The surface that the binder covered on the target, an antitoxin Xre/MbcA/ParS toxin-binding domain-containing protein from Pseudomonas, was a mixed one. It joined oily and aromatic side chains to several charged ones, spread over helices and the loops beside them. The binder was an antibody Fv, with a heavy chain and a light chain. All structures here were modelled, and whether each change helped or hurt binding was likewise a computer prediction that no experiment has checked.

Target sequence: MSTIPADQQANFSDVLEAALSLYNGDVEAARHWMANSVKGLGGKSPVTMLATREETQSVLDYIRRLEHGFGA

Starting design: VH: EVQLVESGGGLVQPGGSLRLSCAASGFTGSIDYAHWVRQAPGKGLEWVAYIRIDKGTTYYADSVKGRFTISADTSKNTAYLQMNSLRAEDTAVYYCARVGYDYSDGDEINPYWGQGTLVTVSS VL: DIQMTQSPSSLSASVGDRVTITCRASQSILDDLAWYQQKPGKAPKLLIYSASILQSGVPSRFSGSRSGTDFTLTISSLQPEDFATYYCQQTYSHPFTFGQGTKVEIK

The two are predicted to dock like this:
């Protein structure tokens, strides 16, 4: 069993924090969202998009657009 | 089919108050936003405020902060803009825009706009 | 506040013309820019979001692009129903400011 790289741990933490803010602190909803297919991310789940900062930033940008409520 | 109806506009003297309503029908979404955008006669669009209805989070443009309050009543599917200490420069058509998302099925909902309600602030 | 400088303020064009409208943000806003069309007495209609993504139901003659903080709306072949005023809006951070508008008139 390999350890998760520190940069991927940071990516996960950043996305979880953003998802928690989106879900108003509902940890179960945020974790469920992160683990499941998201149509706005091309059917990928957020947890599969944490290997690079570019993919992670795409998830964070998507969450930010949803937080603003202007048709993301 | 989603429909938005703004109401509450009218003629009011400077320093007065009005409450605008944005009633929605047919709207669905567990994450739900209402925006107010105004347009002075012959002028461009100015964003005024939003509320994330399911969370209660609000933000305001500096030009209205402290004078306007945005709120919502989920039981009536209606957002409100309480406008106090009105000034001549607040004269505009006020548009409501509603945006909703339902993460459980992944559908994105396009912004829906009302037809606007006119607020005239004049002596 | 992020200022959106839109140009030109108006233009005259004929049916079939290629029309280009530009918007410049006063700071980086990534791709968080929307384009709207508005006809007299009507609410704005969303055309483009995220700088380049065409909203559902919008004709493919409309397109958007970004180069740094410069954003462009293009109408490849202007149609009679496209004579309207167009606005950009940054959707990066509140306050979500609009450009001042571009009126597209029949020549």
């Amino acid at each position: 069993m390999s350890t998760i790289p520190a940069d991927q741990q940071a990516n996960f933490s950043d996305v979880l924090e953003a998802a928690l803010s989106l879900y108003n602190g509902d940890v179960e909803a945020a974790r469920h969202w992160m683990a499941n297919s998201v149509k706005g991310l091309g059917g990928k789940s957020p947890v599969t998009m944490l290997a690079t900062r570019e993919e992670t930033q795409s998830v964070l940008d998507y969450i930010r657009r949803l937080e603003h409520g202007f048709g993301a | 089919e989603v429909q938005l109806v703004e109401s509450g506009g009218g003629l009011v003297q400077p320093g007065g108050s009005l409450r605008l309503s944005c009633a929605a029908s047919g709207f669905t979404g567990s994450i739900d936003y209402a925006h107010w955008v105004r347009q002075a006669p012959g002028k461009g669009l100015e964003w005024v405020a939003y509320i994330r209805i399911d969370k209660g989070t609000t933000y305001y443009a500096d030009s209205v902060k402290g004078r306007f309050t945005i709120s919502a009543d989920t039981s009536k599917n209606t957002a409100y803009l309480q406008m106090n200490s009105l000034r001549a420069e607040d004269t505009a058509v006020y548009y409501c825009a509603r945006v909703g998302y339902d993460y459980s099925d992944g559908d994105e909902i396009n912004p829906y706009w009302g037809q606007g309600t006119l607020v005239t602030v004049s002596s | 506040d992020i200022q959106m400088t839109q140009s030109p303020s108006s233009l005259s064009a004929s049916v079939g013309d290629r029309v280009t409208i530009t918007c410049r943000a006063s700071q980086s806003i990534l791709d968080d820019l929307a384009w709207y069309q508005q006809k007299p007495g009507k609410a704005p209609k969303l055309l483009i979001y995220s700088a380049s993504i065409l909203q559902s139901g919008v004709p493919s003659r409309f397109s958007g692009s970004r180069s740094g903080t410069d954003f462009t709306l293009t109408i490849s072949s202007l149609q009679p129903e496209d004579f309207a005023t167009y606005y950009c809006q940054q959707t990066y951070s509140h306050p979500f400011t609009f450009g001042q508008g571009t009126k597209v008139e029949i020549k």

Residues are numbered sequentially along each chain as shown. On the target, helical Leu22, Tyr23, Leu66 and His68 formed much of the surface, with loop residues Lys39, Phe70 and Ala72 nearby. In the starting model, heavy-chain Tyr33 lay on the stretch from Leu66 to Gly69, while heavy-chain Arg52 and Lys55 formed salt bridges with target Glu67. Target Phe70 sat among heavy-chain His35 and Trp47 and light-chain Gln89, Thr91 and Phe96. Light-chain Asp32 paired with target Arg64. Each variant below was built on the running best, which at first was this starting design.

### Variant 1: heavy-chain position 101, light-chain positions 49 and 92

The mutations were glutamate in place of heavy-chain Tyr101, arginine in place of light-chain Tyr49 and phenylalanine in place of light-chain Tyr92. Predicted affinity was essentially unchanged, and the running best stayed as it was. In the third heavy-chain loop, Tyr101 had rested on target Leu66; Glu101 held no steady contact. Light-chain Arg49 kept the contact with target Ala72 and added a side-chain hydrogen bond to its backbone. Phe92 still lay against target Arg64, but its backbone hydrogen bond moved there from His68. Perhaps the gain at position 49 offset the loss at 101.

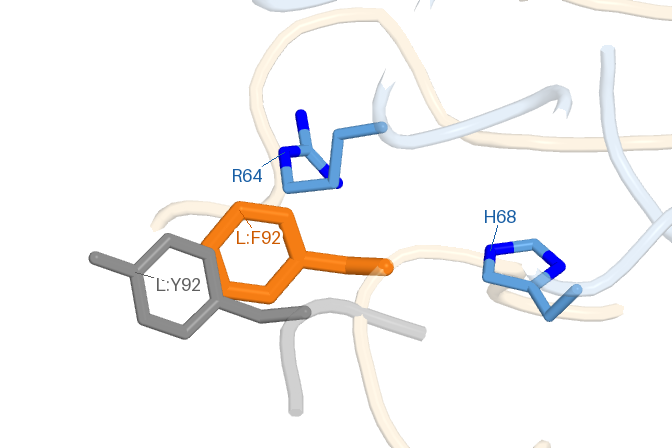
Phenylalanine in place of light-chain Tyr92, near target Arg64 and His68, with the old side chain in gray, the new one in orange and the target's residues in blue. The close-ups each come from a single predicted structure, whose polar contacts are dashed; the text counts only contacts that most of the models share.

### Variant 2: heavy-chain positions 101 and 109

This variant carried asparagine in place of heavy-chain Tyr101 and glutamine in place of heavy-chain Ile109. Predicted binding was stronger, so both mutations were carried forward. Both positions lie in the third heavy-chain loop. Asn101 lost the tyrosine's contact with target Leu66, whereas Gln109 settled on that same leucine, which Ile109 had not steadily touched. Gln109 may therefore have made up for the missing ring, though the two changes were not separated. Some contacts disappeared too, including heavy-chain Ile31 with target Leu22 and Trp47 with Phe70, so the contacts alone do not fully explain the gain.

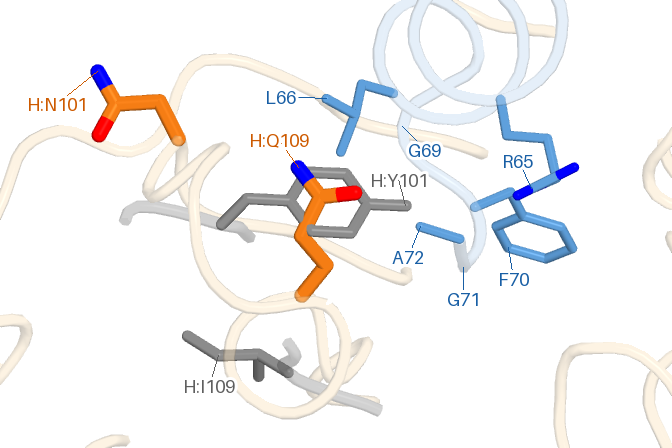
Glutamine in place of heavy-chain Ile109 and asparagine in place of Tyr101, with target Leu66, Phe70, Gly71 and Ala72 among the residues drawn.

### Variant 3: heavy-chain positions 52 and 105, light-chain position 50

Leucine in place of heavy-chain Arg52, glutamate in place of heavy-chain Asp105 and glutamine in place of light-chain Ser50 were tried together. The variant ranked worse, and the running best was kept. Arg52, in the second heavy-chain loop, had formed a salt bridge with target Glu67 and a side-chain hydrogen bond to the backbone of Leu22. Asp105 had paired with target Lys39, and light-chain Ser50 had bonded to the backbone of Ala72. None of the three replacements could be placed reliably, so their new contacts are unknown. Leucine carries no charge, which probably cost the pairing with Glu67.

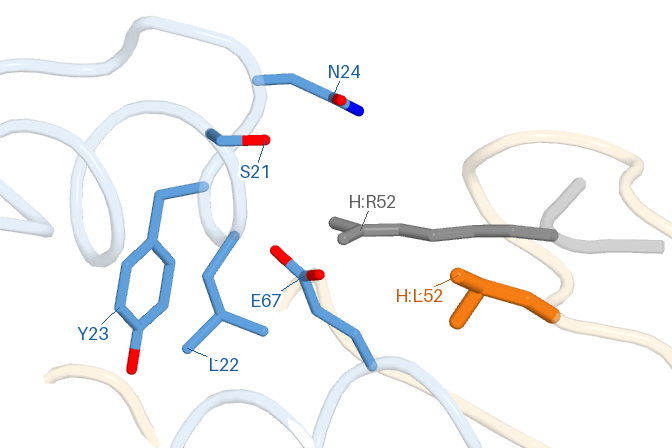
Leucine in place of heavy-chain Arg52, with target Ser21, Leu22, Tyr23, Asn24 and Glu67.

### Variant 4: heavy-chain position 54, light-chain positions 32 and 49

Here phenylalanine stood in place of heavy-chain Asp54, tyrosine in place of light-chain Asp32 and glycine in place of light-chain Tyr49. The combination was predicted to bind worse and was dropped. Phe54 lay against target Asn24, where Asp54 had offered a backbone hydrogen bond. Light-chain Asp32 had formed salt bridges with target Arg64 and Arg65; Tyr32 instead bonded to the backbone of Asp61 and rested on Asp61 and Arg65. Gly49 kept only a trace of the contact with Ala72. Loss of the negative charge facing two arginines is a plausible contributor, but the mutations came as a set.

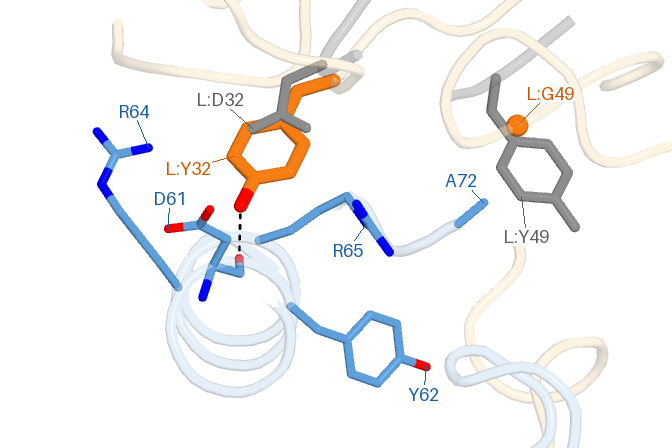
Tyrosine in place of light-chain Asp32 and glycine in place of light-chain Tyr49, with target Asp61, Tyr62, Arg64, Arg65 and Ala72.

### Variant 5: heavy-chain position 54

Glycine in place of heavy-chain Asp54 was the only mutation. It left predicted affinity about level, and the running best did not change. Asp54, in the second heavy-chain loop, had held target Asn24 through a backbone hydrogen bond; Gly54 made only marginal contact there. Because the aspartate's side chain had no listed bond to the target, its removal may have mattered little.

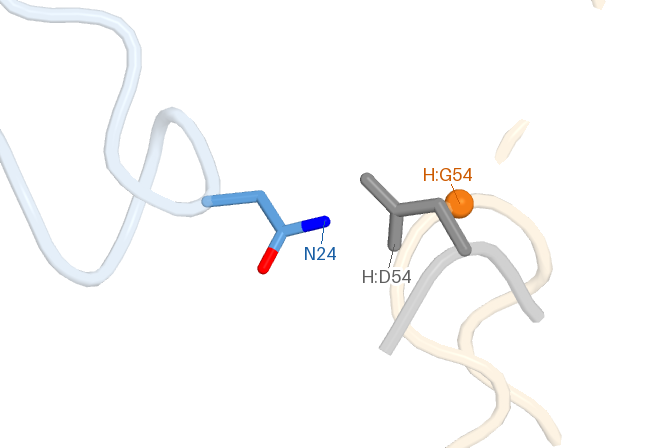
Glycine in place of heavy-chain Asp54, beside target Asn24.

### Variant 6: heavy-chain position 107

The single mutation was glycine in place of heavy-chain Asp107. Predicted affinity rose, and Gly107 joined the running best. Asp107, in the third heavy-chain loop, had formed a salt bridge with target Lys39, which glycine could not replace. Gly107 brushed several target residues, among them Tyr23 and Trp33. Elsewhere, heavy-chain Ile31 gained contact with target Leu22 and Tyr23, and Trp47 with Phe70, while Tyr103 let go of Leu22 and Leu66. The smaller residue may have let the surrounding contacts rearrange favorably, despite the lost charge pair.

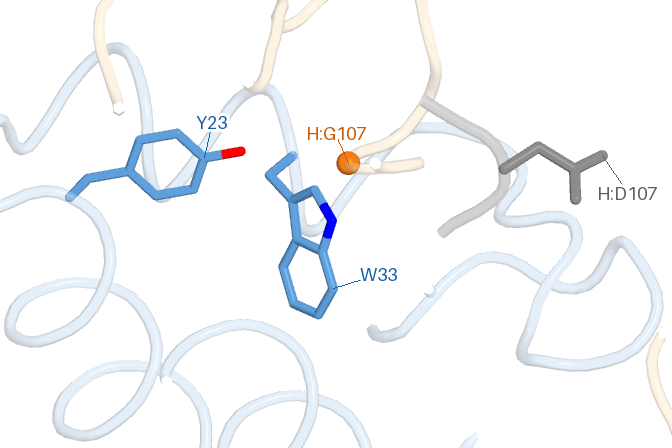
Glycine in place of heavy-chain Asp107, near target Tyr23 and Trp33, with the old binder laid onto the new pose.

### Variant 7: heavy-chain positions 35 and 101

Methionine replaced heavy-chain His35, and tyrosine was put in place of heavy-chain Asn101. This pair was expected to hurt binding, and the running best stood. His35, in the first heavy-chain loop, had used its side chain to bond to the backbone of target His68 and Gly69 while resting on Phe70. Met35 kept only the Phe70 contact. Tyr101 exchanged a hydrogen bond with target Tyr23 for contact with Leu66. Methionine is a poor substitute for histidine's hydrogen bonding, which may explain part of the drop; the share due to Tyr101 is unresolved.

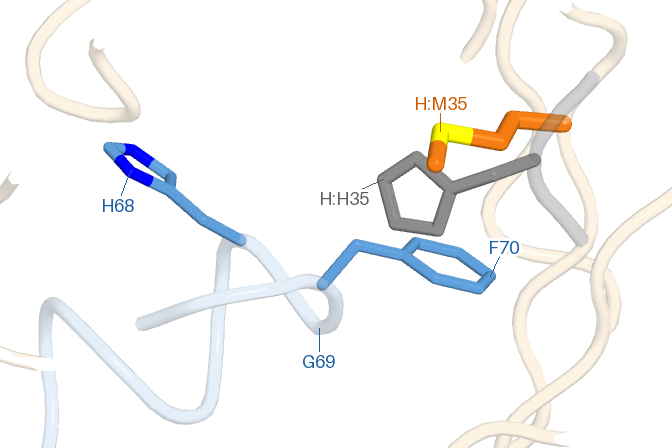
Methionine in place of heavy-chain His35, with target His68, Gly69 and Phe70.

### Variant 8: heavy-chain position 101

Serine in place of heavy-chain Asn101 was tested alone. Predicted binding was weaker, so Asn101 remained. The asparagine had a hydrogen bond with target Tyr23; Ser101 hardly met that residue. Heavy-chain Tyr103 also lost its bond to target Asp26, although Tyr33 gained contact with His68. Serine is shorter than asparagine and probably did not reach Tyr23 as well.

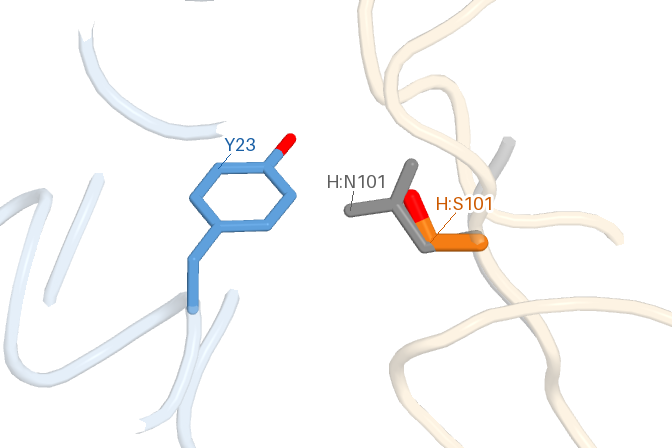
Serine in place of heavy-chain Asn101, beside target Tyr23.

### Variant 9: heavy-chain positions 101 and 103, light-chain position 94

Three mutations were combined: tyrosine in place of heavy-chain Asn101, aspartate in place of heavy-chain Tyr103 and phenylalanine in place of light-chain His94. The variant ranked better, and all three were carried forward. Tyr101 now had a hydrogen bond with target Trp33 and lay against both Trp33 and Leu66. Asp103 bonded to target Tyr23 and kept contact with it, though Tyr103's contacts with Asp26 and Ala29 were gone. In the third light-chain loop, Phe94 gained contact with target His68. Tyrosine offers both an aromatic ring and a polar hydroxyl, which may suit the Trp33 and Leu66 patch. The three effects cannot be told apart.

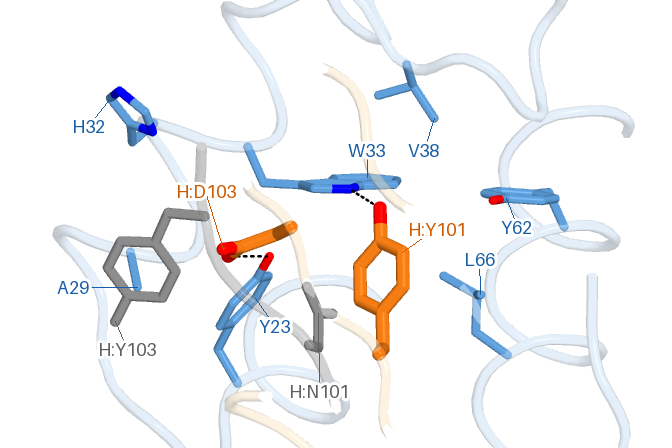
Aspartate in place of heavy-chain Tyr103 and tyrosine in place of Asn101, with target Tyr23, Ala29, Trp33 and Leu66 among the residues drawn.

### Variant 10: heavy-chain positions 103 and 109

This variant placed tyrosine at heavy-chain Asp103 and arginine at heavy-chain Gln109. Predicted affinity fell, leaving the running best in place. Tyr103 touched target Tyr23, Asp26 and Ala29 but lost the aspartate's hydrogen bond to Tyr23. Gln109 had bonded through its side chain to the backbone of Leu66, Gly71 and Ala72; Arg109 only grazed Gly71 and Ala72. Heavy-chain Tyr101 also lost target Trp33. Arginine's larger, charged side chain may have fitted poorly where glutamine had sat, but Tyr103 could share the blame.

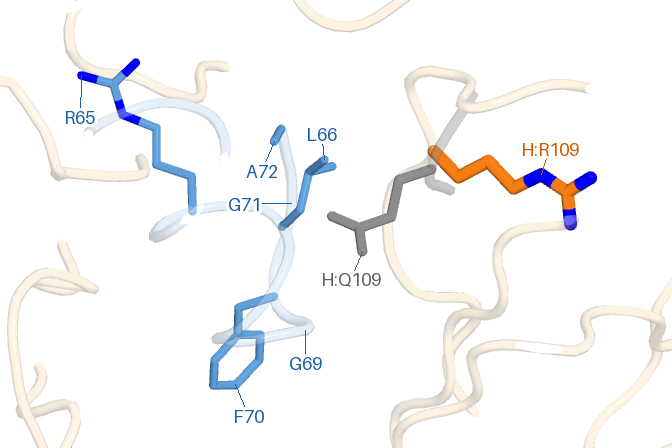
Arginine in place of heavy-chain Gln109, with target Leu66, Phe70, Gly71 and Ala72 among the residues drawn.

### Variant 11: heavy-chain positions 50 and 111

Isoleucine in place of heavy-chain Tyr50 was paired with phenylalanine in place of heavy-chain Pro111. Together they were predicted to bind worse, and neither was kept. Tyr50, in the second heavy-chain loop, had bonded through its side chain to the backbone of target Glu67 and rested on His68. Ile50 had only slight contact with His68 and Gly69. Phe111 did gain contact with target Phe70. Isoleucine has no hydroxyl with which to replace the tyrosine's hydrogen bond, a likely handicap.

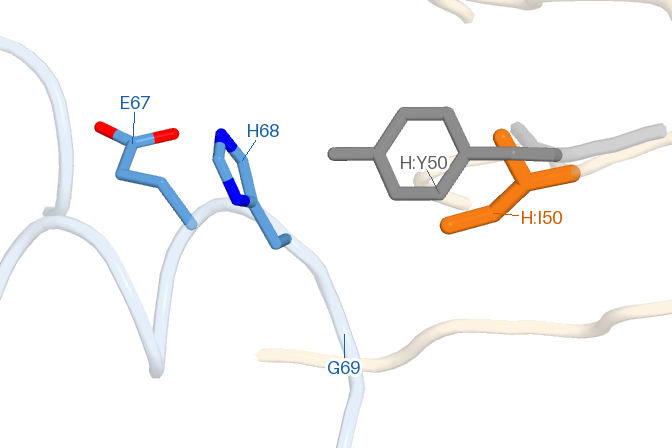
Isoleucine in place of heavy-chain Tyr50, with target Glu67, His68 and Gly69.

### Variant 12: heavy-chain position 106, light-chain positions 92 and 96

The set was serine in place of heavy-chain Gly106, asparagine in place of light-chain Tyr92 and histidine in place of light-chain Phe96. Predicted binding was far weaker, and the running best was retained. Gly106 had shared a backbone-to-backbone hydrogen bond with target Lys39, which Ser106 lost. Asn92 gave up Tyr92's firm contacts with target Arg64 and His68. His96 still met His68 but not Phe70. Swapping two large aromatic side chains for smaller, more polar ones may have weakened the light chain's hold, though no single mutation can be blamed.

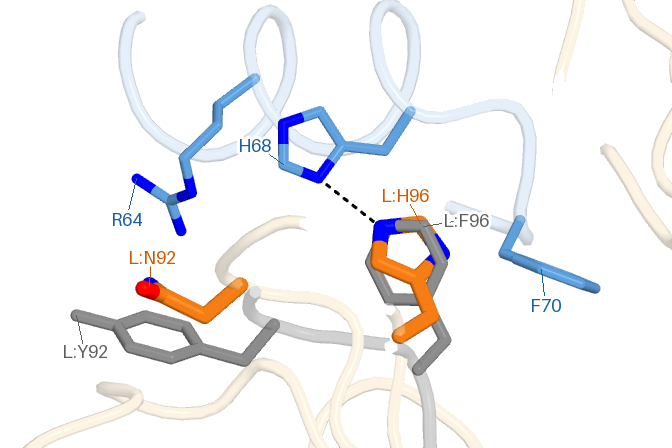
Histidine in place of light-chain Phe96 and asparagine in place of light-chain Tyr92, with target Arg64, His68 and Phe70.

### Variant 13: heavy-chain positions 31, 101 and 109

Valine in place of heavy-chain Ile31, phenylalanine in place of heavy-chain Tyr101 and arginine in place of heavy-chain Gln109 were introduced together. The variant ranked far worse and was set aside. Ile31 had touched target Leu22 and Tyr23; Val31 held neither steadily. Phe101 left Trp33 and Leu66 for Tyr23. Arg109 made a backbone-to-backbone bond with Ala72 but lost the glutamine's side-chain bonds. Phenylalanine lacks the hydroxyl of tyrosine, so the bond to Trp33 could not persist, which may be one part of a joint loss.

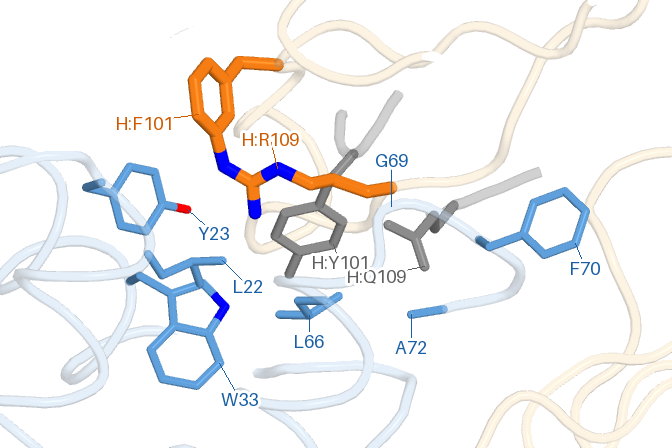
Arginine in place of heavy-chain Gln109 and phenylalanine in place of Tyr101, with target Tyr23, Trp33, Leu66 and Ala72 among the residues drawn.

### Variant 14: heavy-chain positions 103 and 106

Proline took the place of heavy-chain Asp103, and phenylalanine that of heavy-chain Gly106. The pair was expected to hurt, and the running best went on unchanged. Pro103 still rested on target Tyr23 and bonded to it through its backbone. Phe106 lay against Leu22, Tyr23, Trp33 and Leu66 but lost the backbone bond to Lys39. Meanwhile, heavy-chain Ile31 lost Leu22, Tyr33 lost Leu66 and Tyr101 lost its bond to Trp33. The bulky phenylalanine may have gained its contacts at its neighbors' expense.

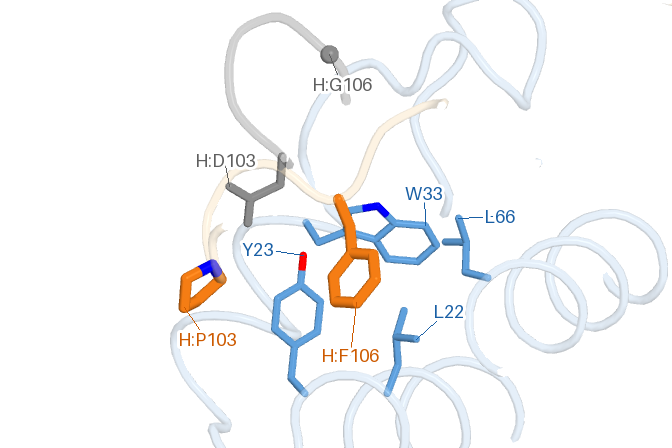
Phenylalanine in place of heavy-chain Gly106 and proline in place of Asp103, with target Leu22, Tyr23, Trp33 and Leu66, and the old binder laid onto the new pose.

### Variant 15: heavy-chain position 105

Glycine in place of heavy-chain Asp105 was the sole mutation. Predicted affinity dropped, so Asp105 was retained. It had held target Lys39 through both a salt bridge and a backbone hydrogen bond, and Gly105 kept only faint contact. Heavy-chain Trp47 gained contact with Phe70, evidently without making up the difference. Neutral glycine cannot pair with a positively charged lysine, the likeliest reason for the drop.

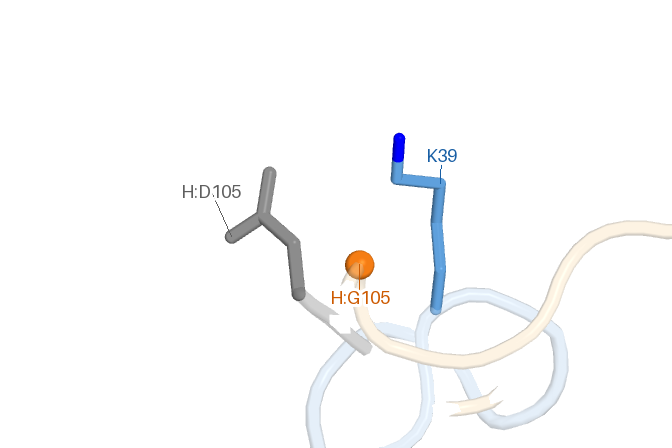
Glycine in place of heavy-chain Asp105, beside target Lys39.

### Variant 16: heavy-chain positions 33 and 106, light-chain position 91

Lysine in place of heavy-chain Tyr33, serine in place of heavy-chain Gly106 and valine in place of light-chain Thr91 were combined. The variant was predicted to bind far worse, and the running best held. Tyr33 had bonded through its side chain to the backbone of target Leu66 and lain against Leu66, Glu67 and Gly69. Lys33 touched Glu67, His68 and Gly69 but lost Leu66. Ser106 again lacked the backbone bond to Lys39, and Val91 kept Phe70 but lost a backbone bond to His68. Lysine has no aromatic ring to lay on Leu66, one possible factor among the three changes.

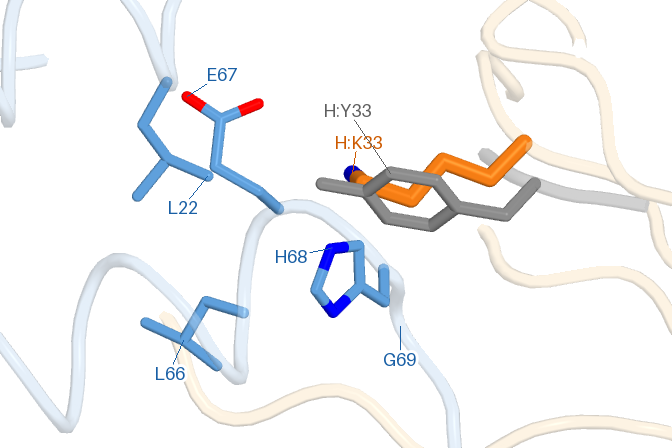
Lysine in place of heavy-chain Tyr33, with target Leu22, Leu66, Glu67, His68 and Gly69.

### The overall best

The best design was the one reached at variant 9. It differed from the start by heavy-chain Asp103, Gly107 and Gln109 and light-chain Phe94; heavy-chain position 101 had returned to its original tyrosine. It was predicted to bind far better than the start, with moderate confidence in its modelled interface.

Final design: VH: EVQLVESGGGLVQPGGSLRLSCAASGFTGSIDYAHWVRQAPGKGLEWVAYIRIDKGTTYYADSVKGRFTISADTSKNTAYLQMNSLRAEDTAVYYCARVGYDDSDGGEQNPYWGQGTLVTVSS VL: DIQMTQSPSSLSASVGDRVTITCRASQSILDDLAWYQQKPGKAPKLLIYSASILQSGVPSRFSGSRSGTDFTLTISSLQPEDFATYYCQQTYSFPFTFGQGTKVEIK

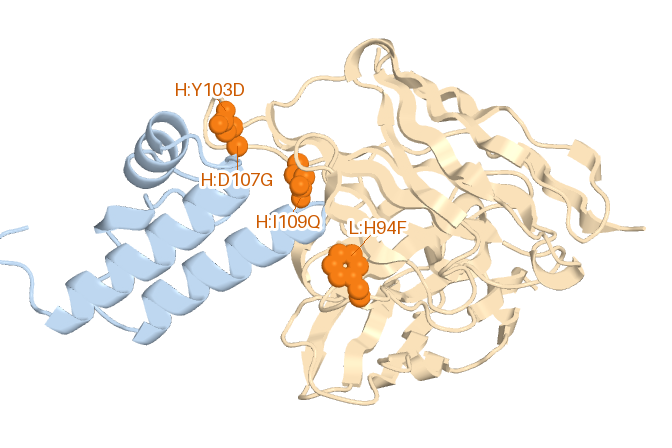
The whole final complex, with the target in pale blue, the binder in pale orange and the side chains that differ from the start as orange spheres.

### What this target wants from a binder

The predictions favor a heavy chain that meets the Leu22, Tyr23, Trp33 and Leu66 surface with oily and aromatic side chains that can also hydrogen-bond. Tyr33 and Tyr101 filled that role in the best design. Tyr101 was not good in every setting, however: it appeared in both a weaker and a stronger combination. Asp103 beside it is favored, though only from combined changes.

Charge needs to be placed with care. The clearest case is heavy-chain Asp105 opposite target Lys39, since removing it alone weakened predicted binding. Yet replacing Asp107, which also paired with Lys39, with glycine alone helped, so more negative charge there is not automatically better. Arg52 opposite Glu67 and light-chain Asp32 opposite Arg64 and Arg65 look worth keeping, on evidence from combined changes.

Polar side chains that reach the target's backbone also appear valuable: His35, Tyr50 and Gln109 in the heavy chain. Arginine at 109 accompanied a loss both times, never alone. At Gly106, serine and phenylalanine appeared only in losing combinations, so keeping glycine is the cautious choice. Position 54 seems more forgiving, as glycine there changed little.

On the light chain, aromatic residues at 92, 94 and 96 suit the surface around Arg64, His68 and Phe70. Phenylalanine at 92 came with no clear change, while smaller polar replacements at 92 and 96 came with a large predicted loss. What the predictions advise against is trading these aromatic, hydrogen-bonding or well-paired side chains for ones that merely fill space or lack the matching charge.